Our binder covers a mostly helical patch of the Stress responsive A/B Barrel Domain protein from Planctomycetia, where charged side chains border a hydrophobic pocket between helix and strands. Everything we will see, structures and binding outcomes alike, is computed rather than measured.

Here is the target: MSKGHLTHSVFFTLKDPSDENIQKLVDDCYQYLSSGEGLISLHAGARIPDLDRPVNDDQFHVALIVILESREAHDAYQEMADHITFIERNKESWASVRVFDATS

And here is the starting nanobody: EVQLQASGGGFVQPGGSLRLSCAASGSTDDISRVGWFRQAPGKEREFVSAIRLRGEETSYYADSVKGRFTISRDNSKNTVYLQMNSLRAEDTATYYCAPVYTFSSAGGKTYWGQGTQVTVSS

Numbering runs sequentially along each chain, not by an antibody scheme. Every mutation is in the binder, and each candidate is compared with the current lead, the best design so far.

## Candidate 1: Gly107Asn

Introduced into CDR3, Gly107Asn impairs predicted binding. The glycine backbone hydrogen-bonds to target Lys15 and to the backbones of target Lys91 and Trp94. Asparagine makes no lasting contact, and binder Lys109 loses its packing against target Glu92. A side chain here probably disturbs the close backbone approach.

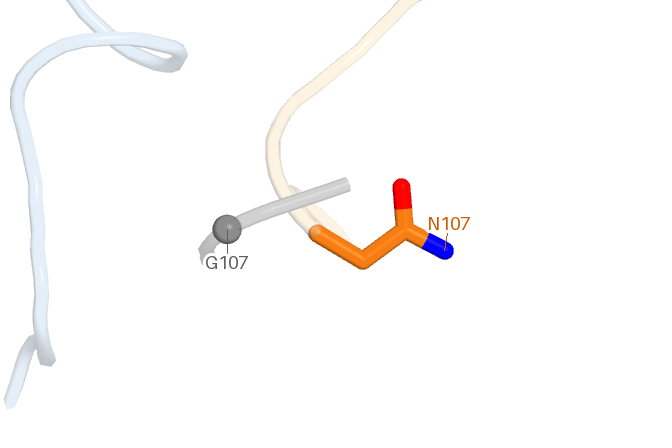
Gly107Asn, with the old binder overlaid on the new pose, the old side chain gray and the new orange; target residues, blue elsewhere, are too distant to draw. Throughout, dashed lines are the polar contacts of just the one model drawn; a bond that most other predictions lack is treated as absent in the text.

## Candidate 2: Thr110Ser

The effect of Thr110Ser, also in CDR3, is a large reduction in modelled binding. Threonine hydrogen-bonds to target Glu88 and Lys91. Serine keeps the hydroxyl, yet no reliable complex emerges, so the missing methyl may help orient that group.

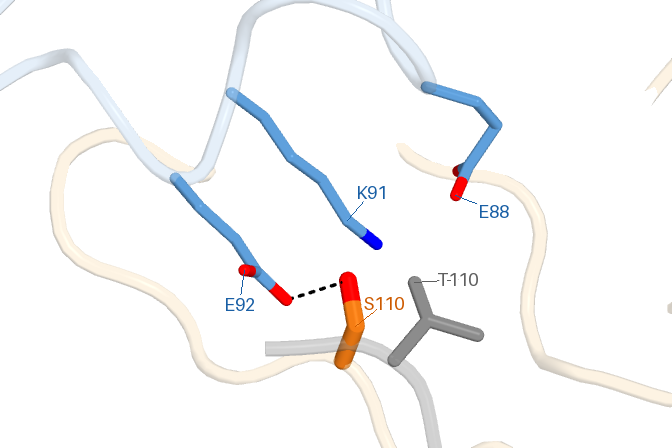
Thr110Ser beside target Glu88, Lys91 and Glu92.

## Candidate 3: Val100Arg and Ser105Asn

With Val100Arg and Ser105Asn in CDR3, predicted binding drops sharply. Valine rests against target Ile84, while serine only grazes target Lys91. The mutant cannot be placed with confidence. A long, charged arginine may suit that hydrophobic contact poorly, but we cannot separate the mutations.

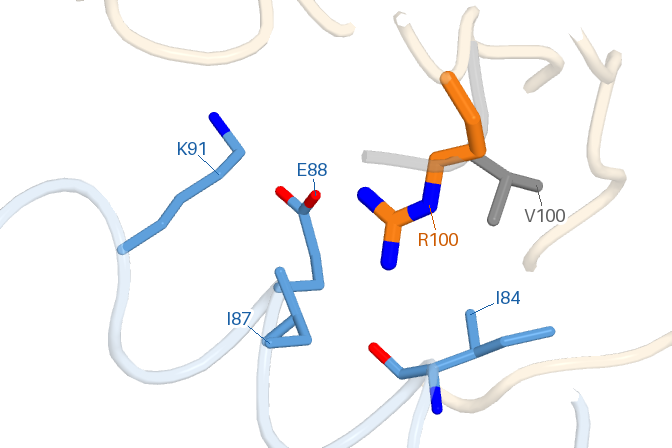
Val100Arg overlaid on the earlier pose, with target Ile84, Ile87, Glu88 and Lys91.

## Candidate 4: Lys109Tyr

Swapped into the current lead, Lys109Tyr weakens predicted binding. Either side chain at this CDR3 position lies against target Glu92, but tyrosine lacks the positive charge that presumably complements the acid.

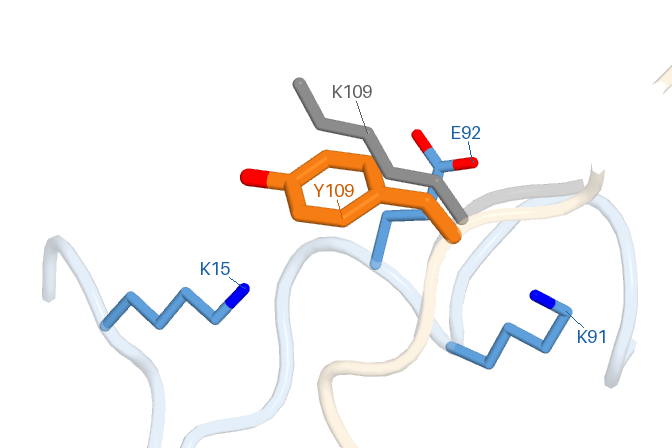
Lys109Tyr near target Lys15, Lys91 and Glu92.

## Candidate 5: Gly107Arg

The effect of Gly107Arg is much weaker computed binding. Where glycine bonded to target Lys15, Lys91 and Trp94, we now have no dependable pose. As with asparagine, there may be no room for a side chain.

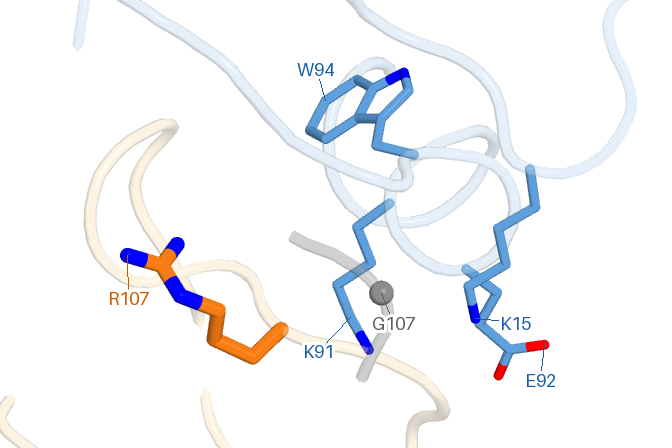
Gly107Arg overlaid on the earlier pose, with target Lys15, Lys91, Glu92 and Trp94.

## Candidate 6: Gly108Ala

With Gly108Ala, predicted binding rises, and this becomes the current lead. The backbone hydrogen bond from this CDR3 position to target Lys91 survives, while binder Gly107 loses its bond to target Lys15. Those contacts do not explain the gain; perhaps alanine steadies the loop.

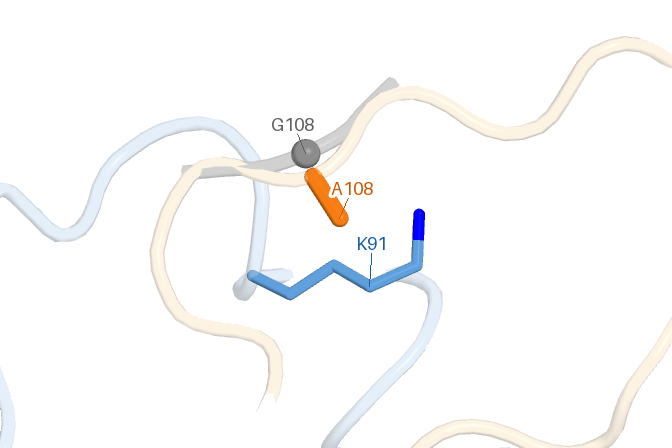
Gly108Ala beside target Lys91.

## Candidate 7: Phe103Asn and Gly107Leu

Placed in the current lead, Phe103Asn and Gly107Leu severely impair predicted binding. Phenylalanine reaches from CDR3 into the target pocket of Val10, Phe12, His83, Phe86, Ile87, Trp94, Val97 and Val99. Asparagine is small and polar for that space, and leucine adds bulk where glycine meets the target backbone. Either could explain why no convincing complex forms.

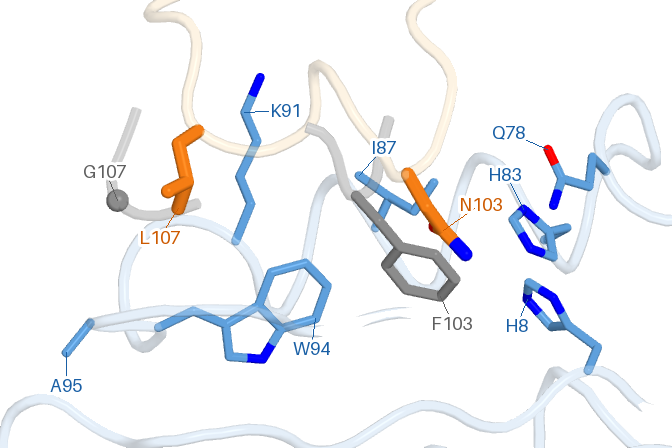
Phe103Asn and Gly107Leu, with target residues including His83, Ile87, Lys91 and Trp94.

## Candidate 8: Tyr101Phe

The effect of Tyr101Phe, in CDR3, is reduced binding in the model. Both rings lean on target Lys91, so the contacts leave the value of the hydroxyl unexplained.

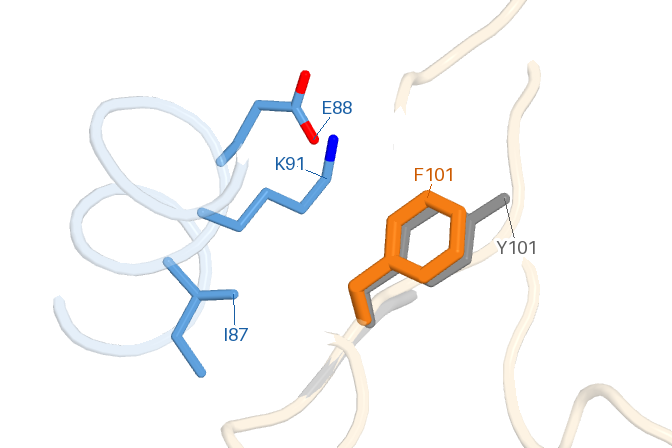
Tyr101Phe near target Ile87, Glu88 and Lys91.

## Candidate 9: Tyr101Trp

With Tyr101Trp, predicted binding falls steeply. Tryptophan also lies against target Lys91, so that contact cannot account for the loss. Taken with phenylalanine, this suggests that both tyrosine's shape and its polar tip matter.

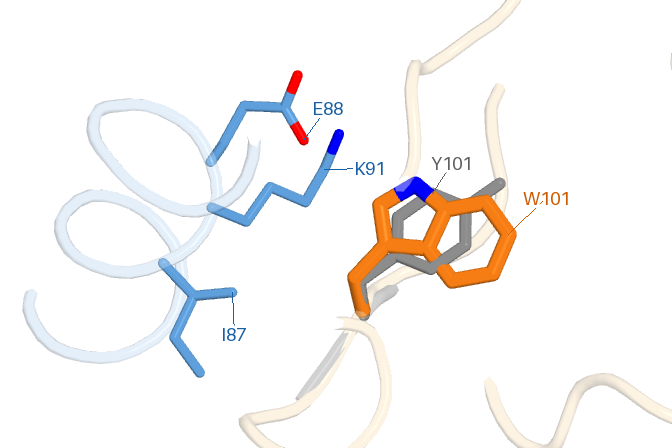
Tyr101Trp near target Ile87, Glu88 and Lys91.

## Candidate 10: Ala108Tyr and Thr110Gln

Introduced together, Ala108Tyr and Thr110Gln greatly weaken modelled binding. In the lead, both positions hydrogen-bond to target Lys91, and threonine also to target Glu88. The mutant's placement is uncertain. Larger side chains may disrupt this network, though neither is tested alone.

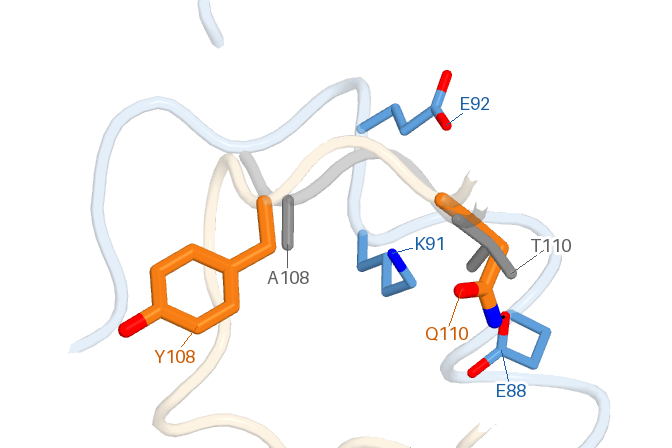
Ala108Tyr and Thr110Gln beside target Glu88, Lys91 and Glu92.

## Candidate 11: Gly107Lys

The effect of Gly107Lys is a large loss of predicted binding. Glycine pairs with the backbones of target Lys91 and Trp94, whereas lysine yields no trustworthy pose. Besides being small, glycine may allow a backbone turn that other residues resist.

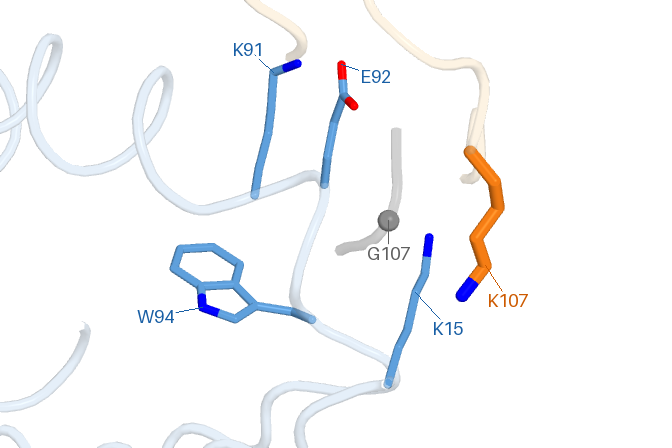
Gly107Lys overlaid on the earlier pose, with target Lys15, Lys91, Glu92 and Trp94.

## Candidate 12: Arg52Asn and Phe103Met

With Arg52Asn and Phe103Met, computed binding drops. In CDR2, arginine's salt bridge to target Glu79 disappears, and asparagine finds no stable partner. Methionine stays in the pocket but no longer reaches target His83 or Val99. Either loss could contribute.

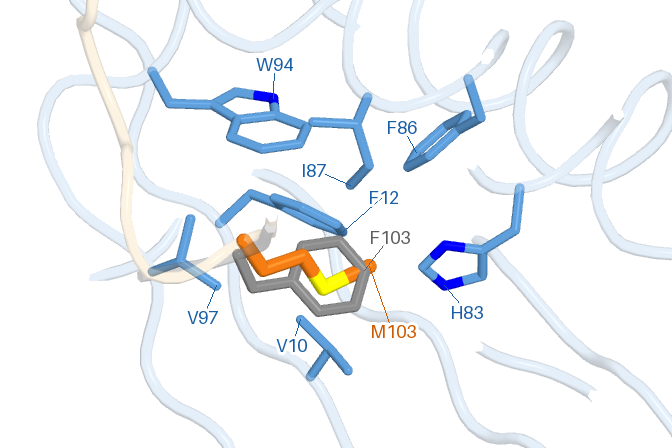
Phe103Met among target Val10, Phe12, His83, Phe86, Ile87, Trp94 and Val97.

## Candidate 13: Ala50Glu

Swapped into CDR2, Ala50Glu strongly impairs predicted binding. Alanine just brushes target Ile84, and with glutamate the model finds no convincing arrangement. A larger, charged group probably fits badly beside that hydrophobic residue, and target Glu79 may repel it.

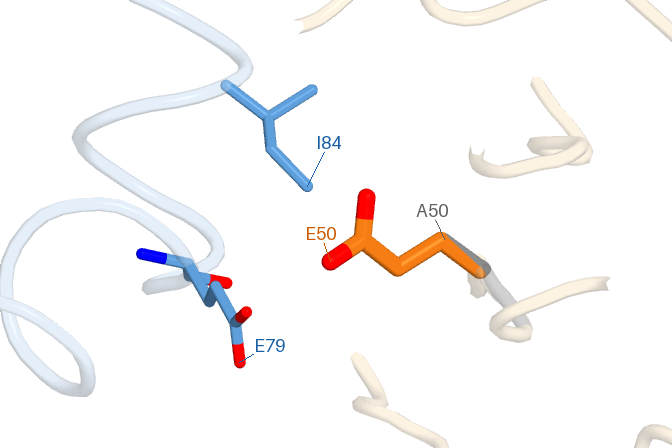
Ala50Glu overlaid on the earlier pose, with target Glu79 and Ile84.

## Candidate 14: Ala108Gln and Thr110Arg

The joint effect of Ala108Gln and Thr110Arg is far weaker modelled binding. The lead's hydrogen bonds to target Glu88 and Lys91 give way to an unreliable pose. Arginine could in principle pair with the glutamate, but may be too long here; glutamine's share is unknown.

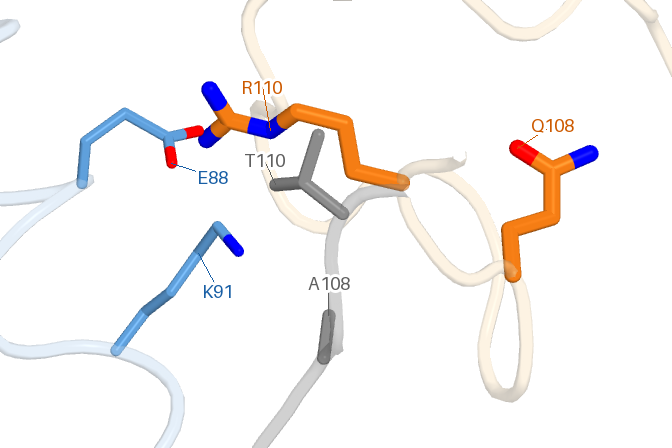
Ala108Gln and Thr110Arg overlaid on the earlier pose, with target Glu88 and Lys91.

## Candidate 15: Phe103Tyr

With Phe103Tyr, predicted binding rises, and the mutation joins Ala108 in the current lead. Tyrosine touches the same pocket residues as phenylalanine, preserving the aromatic fit. Its hydroxyl might suit a polar edge of the pocket, but no new hydrogen bond appears to explain the gain.

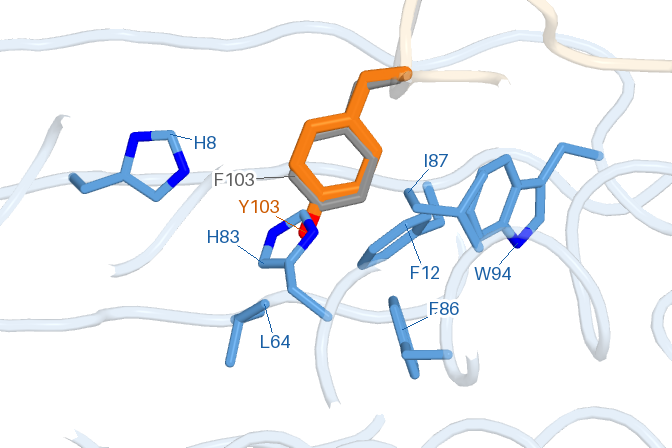
Phe103Tyr among target His8, Phe12, Leu64, His83, Phe86, Ile87 and Trp94.

## Candidate 16: Tyr101Lys

Placed in the current lead, Tyr101Lys sharply weakens predicted binding. The ring that rested on target Lys91 is gone, and the complex becomes uncertain. Setting one lysine against another plausibly trades packing for repulsion.

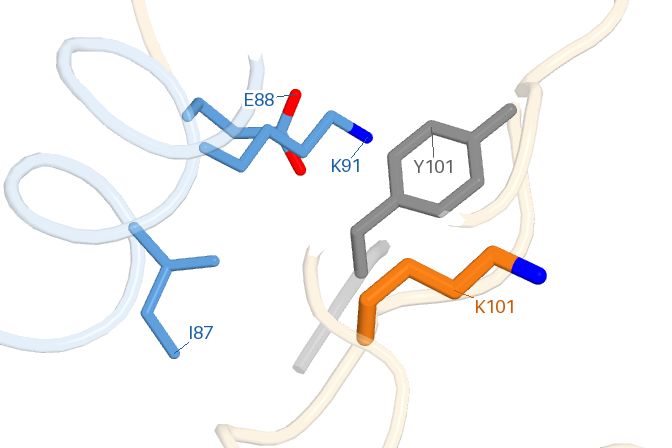
Tyr101Lys near target Ile87, Glu88 and Lys91.

## Candidate 17: Tyr103Arg

The effect of Tyr103Arg is a steep fall in computed binding. Tyrosine fills the target pocket, while arginine gives no credible pose, probably because burying a charge among hydrophobic side chains is costly.

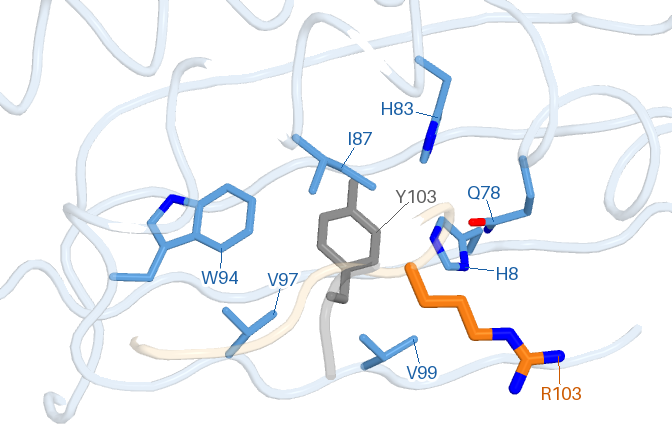
Tyr103Arg among target His8, Gln78, His83, Ile87, Trp94, Val97 and Val99.

## Candidate 18: Ser105Asp and Ala108Gly

With Ser105Asp and Ala108Gly, predicted binding rises, and both carry forward. Aspartate, like serine, only grazes target Lys91, though its charge may complement that lysine. The restored glycine keeps the backbone bond to the same residue, and binder Gly107 regains its bond to target Lys15. Alanine was favored earlier, in another background, and we cannot credit either mutation alone.

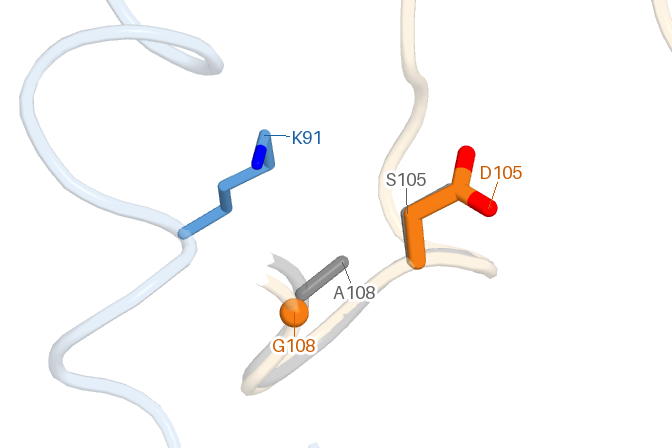
Ser105Asp and Ala108Gly beside target Lys91.

## Candidate 19: Gly107His and Lys109Tyr

Swapped into the current lead, Gly107His and Lys109Tyr greatly impair predicted binding. Glycine bonded to target Lys15, Lys91 and Trp94, and lysine lay against target Glu92; now the binder cannot be reliably placed. Earlier losses at both positions suggest that both mutations could contribute.

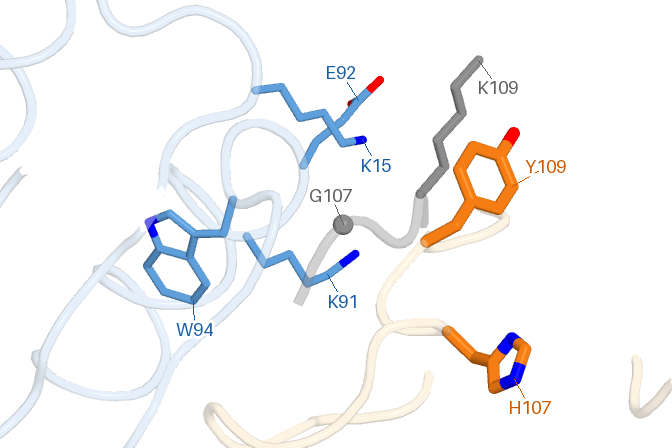
Gly107His and Lys109Tyr overlaid on the earlier pose, with target Lys15, Lys91, Glu92 and Trp94.

## What this target wants

The best design is candidate 18, which differs from the start by Phe103Tyr and Ser105Asp. It is predicted to bind far better than the start, with a confidently modelled interface.

Here is its sequence: EVQLQASGGGFVQPGGSLRLSCAASGSTDDISRVGWFRQAPGKEREFVSAIRLRGEETSYYADSVKGRFTISRDNSKNTVYLQMNSLRAEDTATYYCAPVYTYSDAGGKTYWGQGTQVTVSS

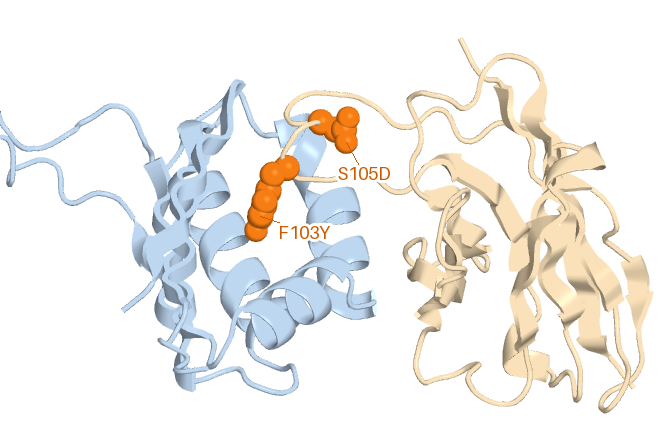
The whole final complex, target pale blue and binder pale orange, with side chains that differ from the start as orange spheres.

The predictions favor an aromatic ring at binder position 103, preferably tyrosine, in the target's hydrophobic pocket. Around it, they favor binder Gly107 for backbone pairing, Thr110 for hydrogen bonds to target Glu88 and Lys91, and Tyr101 against that same lysine. Binder position 109 does better with lysine than tyrosine beside target Glu92, and the best combination has aspartate at 105 with a small residue, glycine, at 108.

Outside CDR3, binder Arg33, Arg52 and Tyr60 engage target Glu79. The framework's Phe37 and Phe47 join binder Val100 over target Ile84, binder Trp112 meets target Glu88, and binder Glu44 forms a salt bridge with target Arg89. Most of these positions remain untested.

The predictions disfavor any side chain at binder position 107, a charge in the pocket, and probably new charged bulk beside target Ile84. Even conservative replacements for binder Tyr101 and Thr110 cost predicted binding.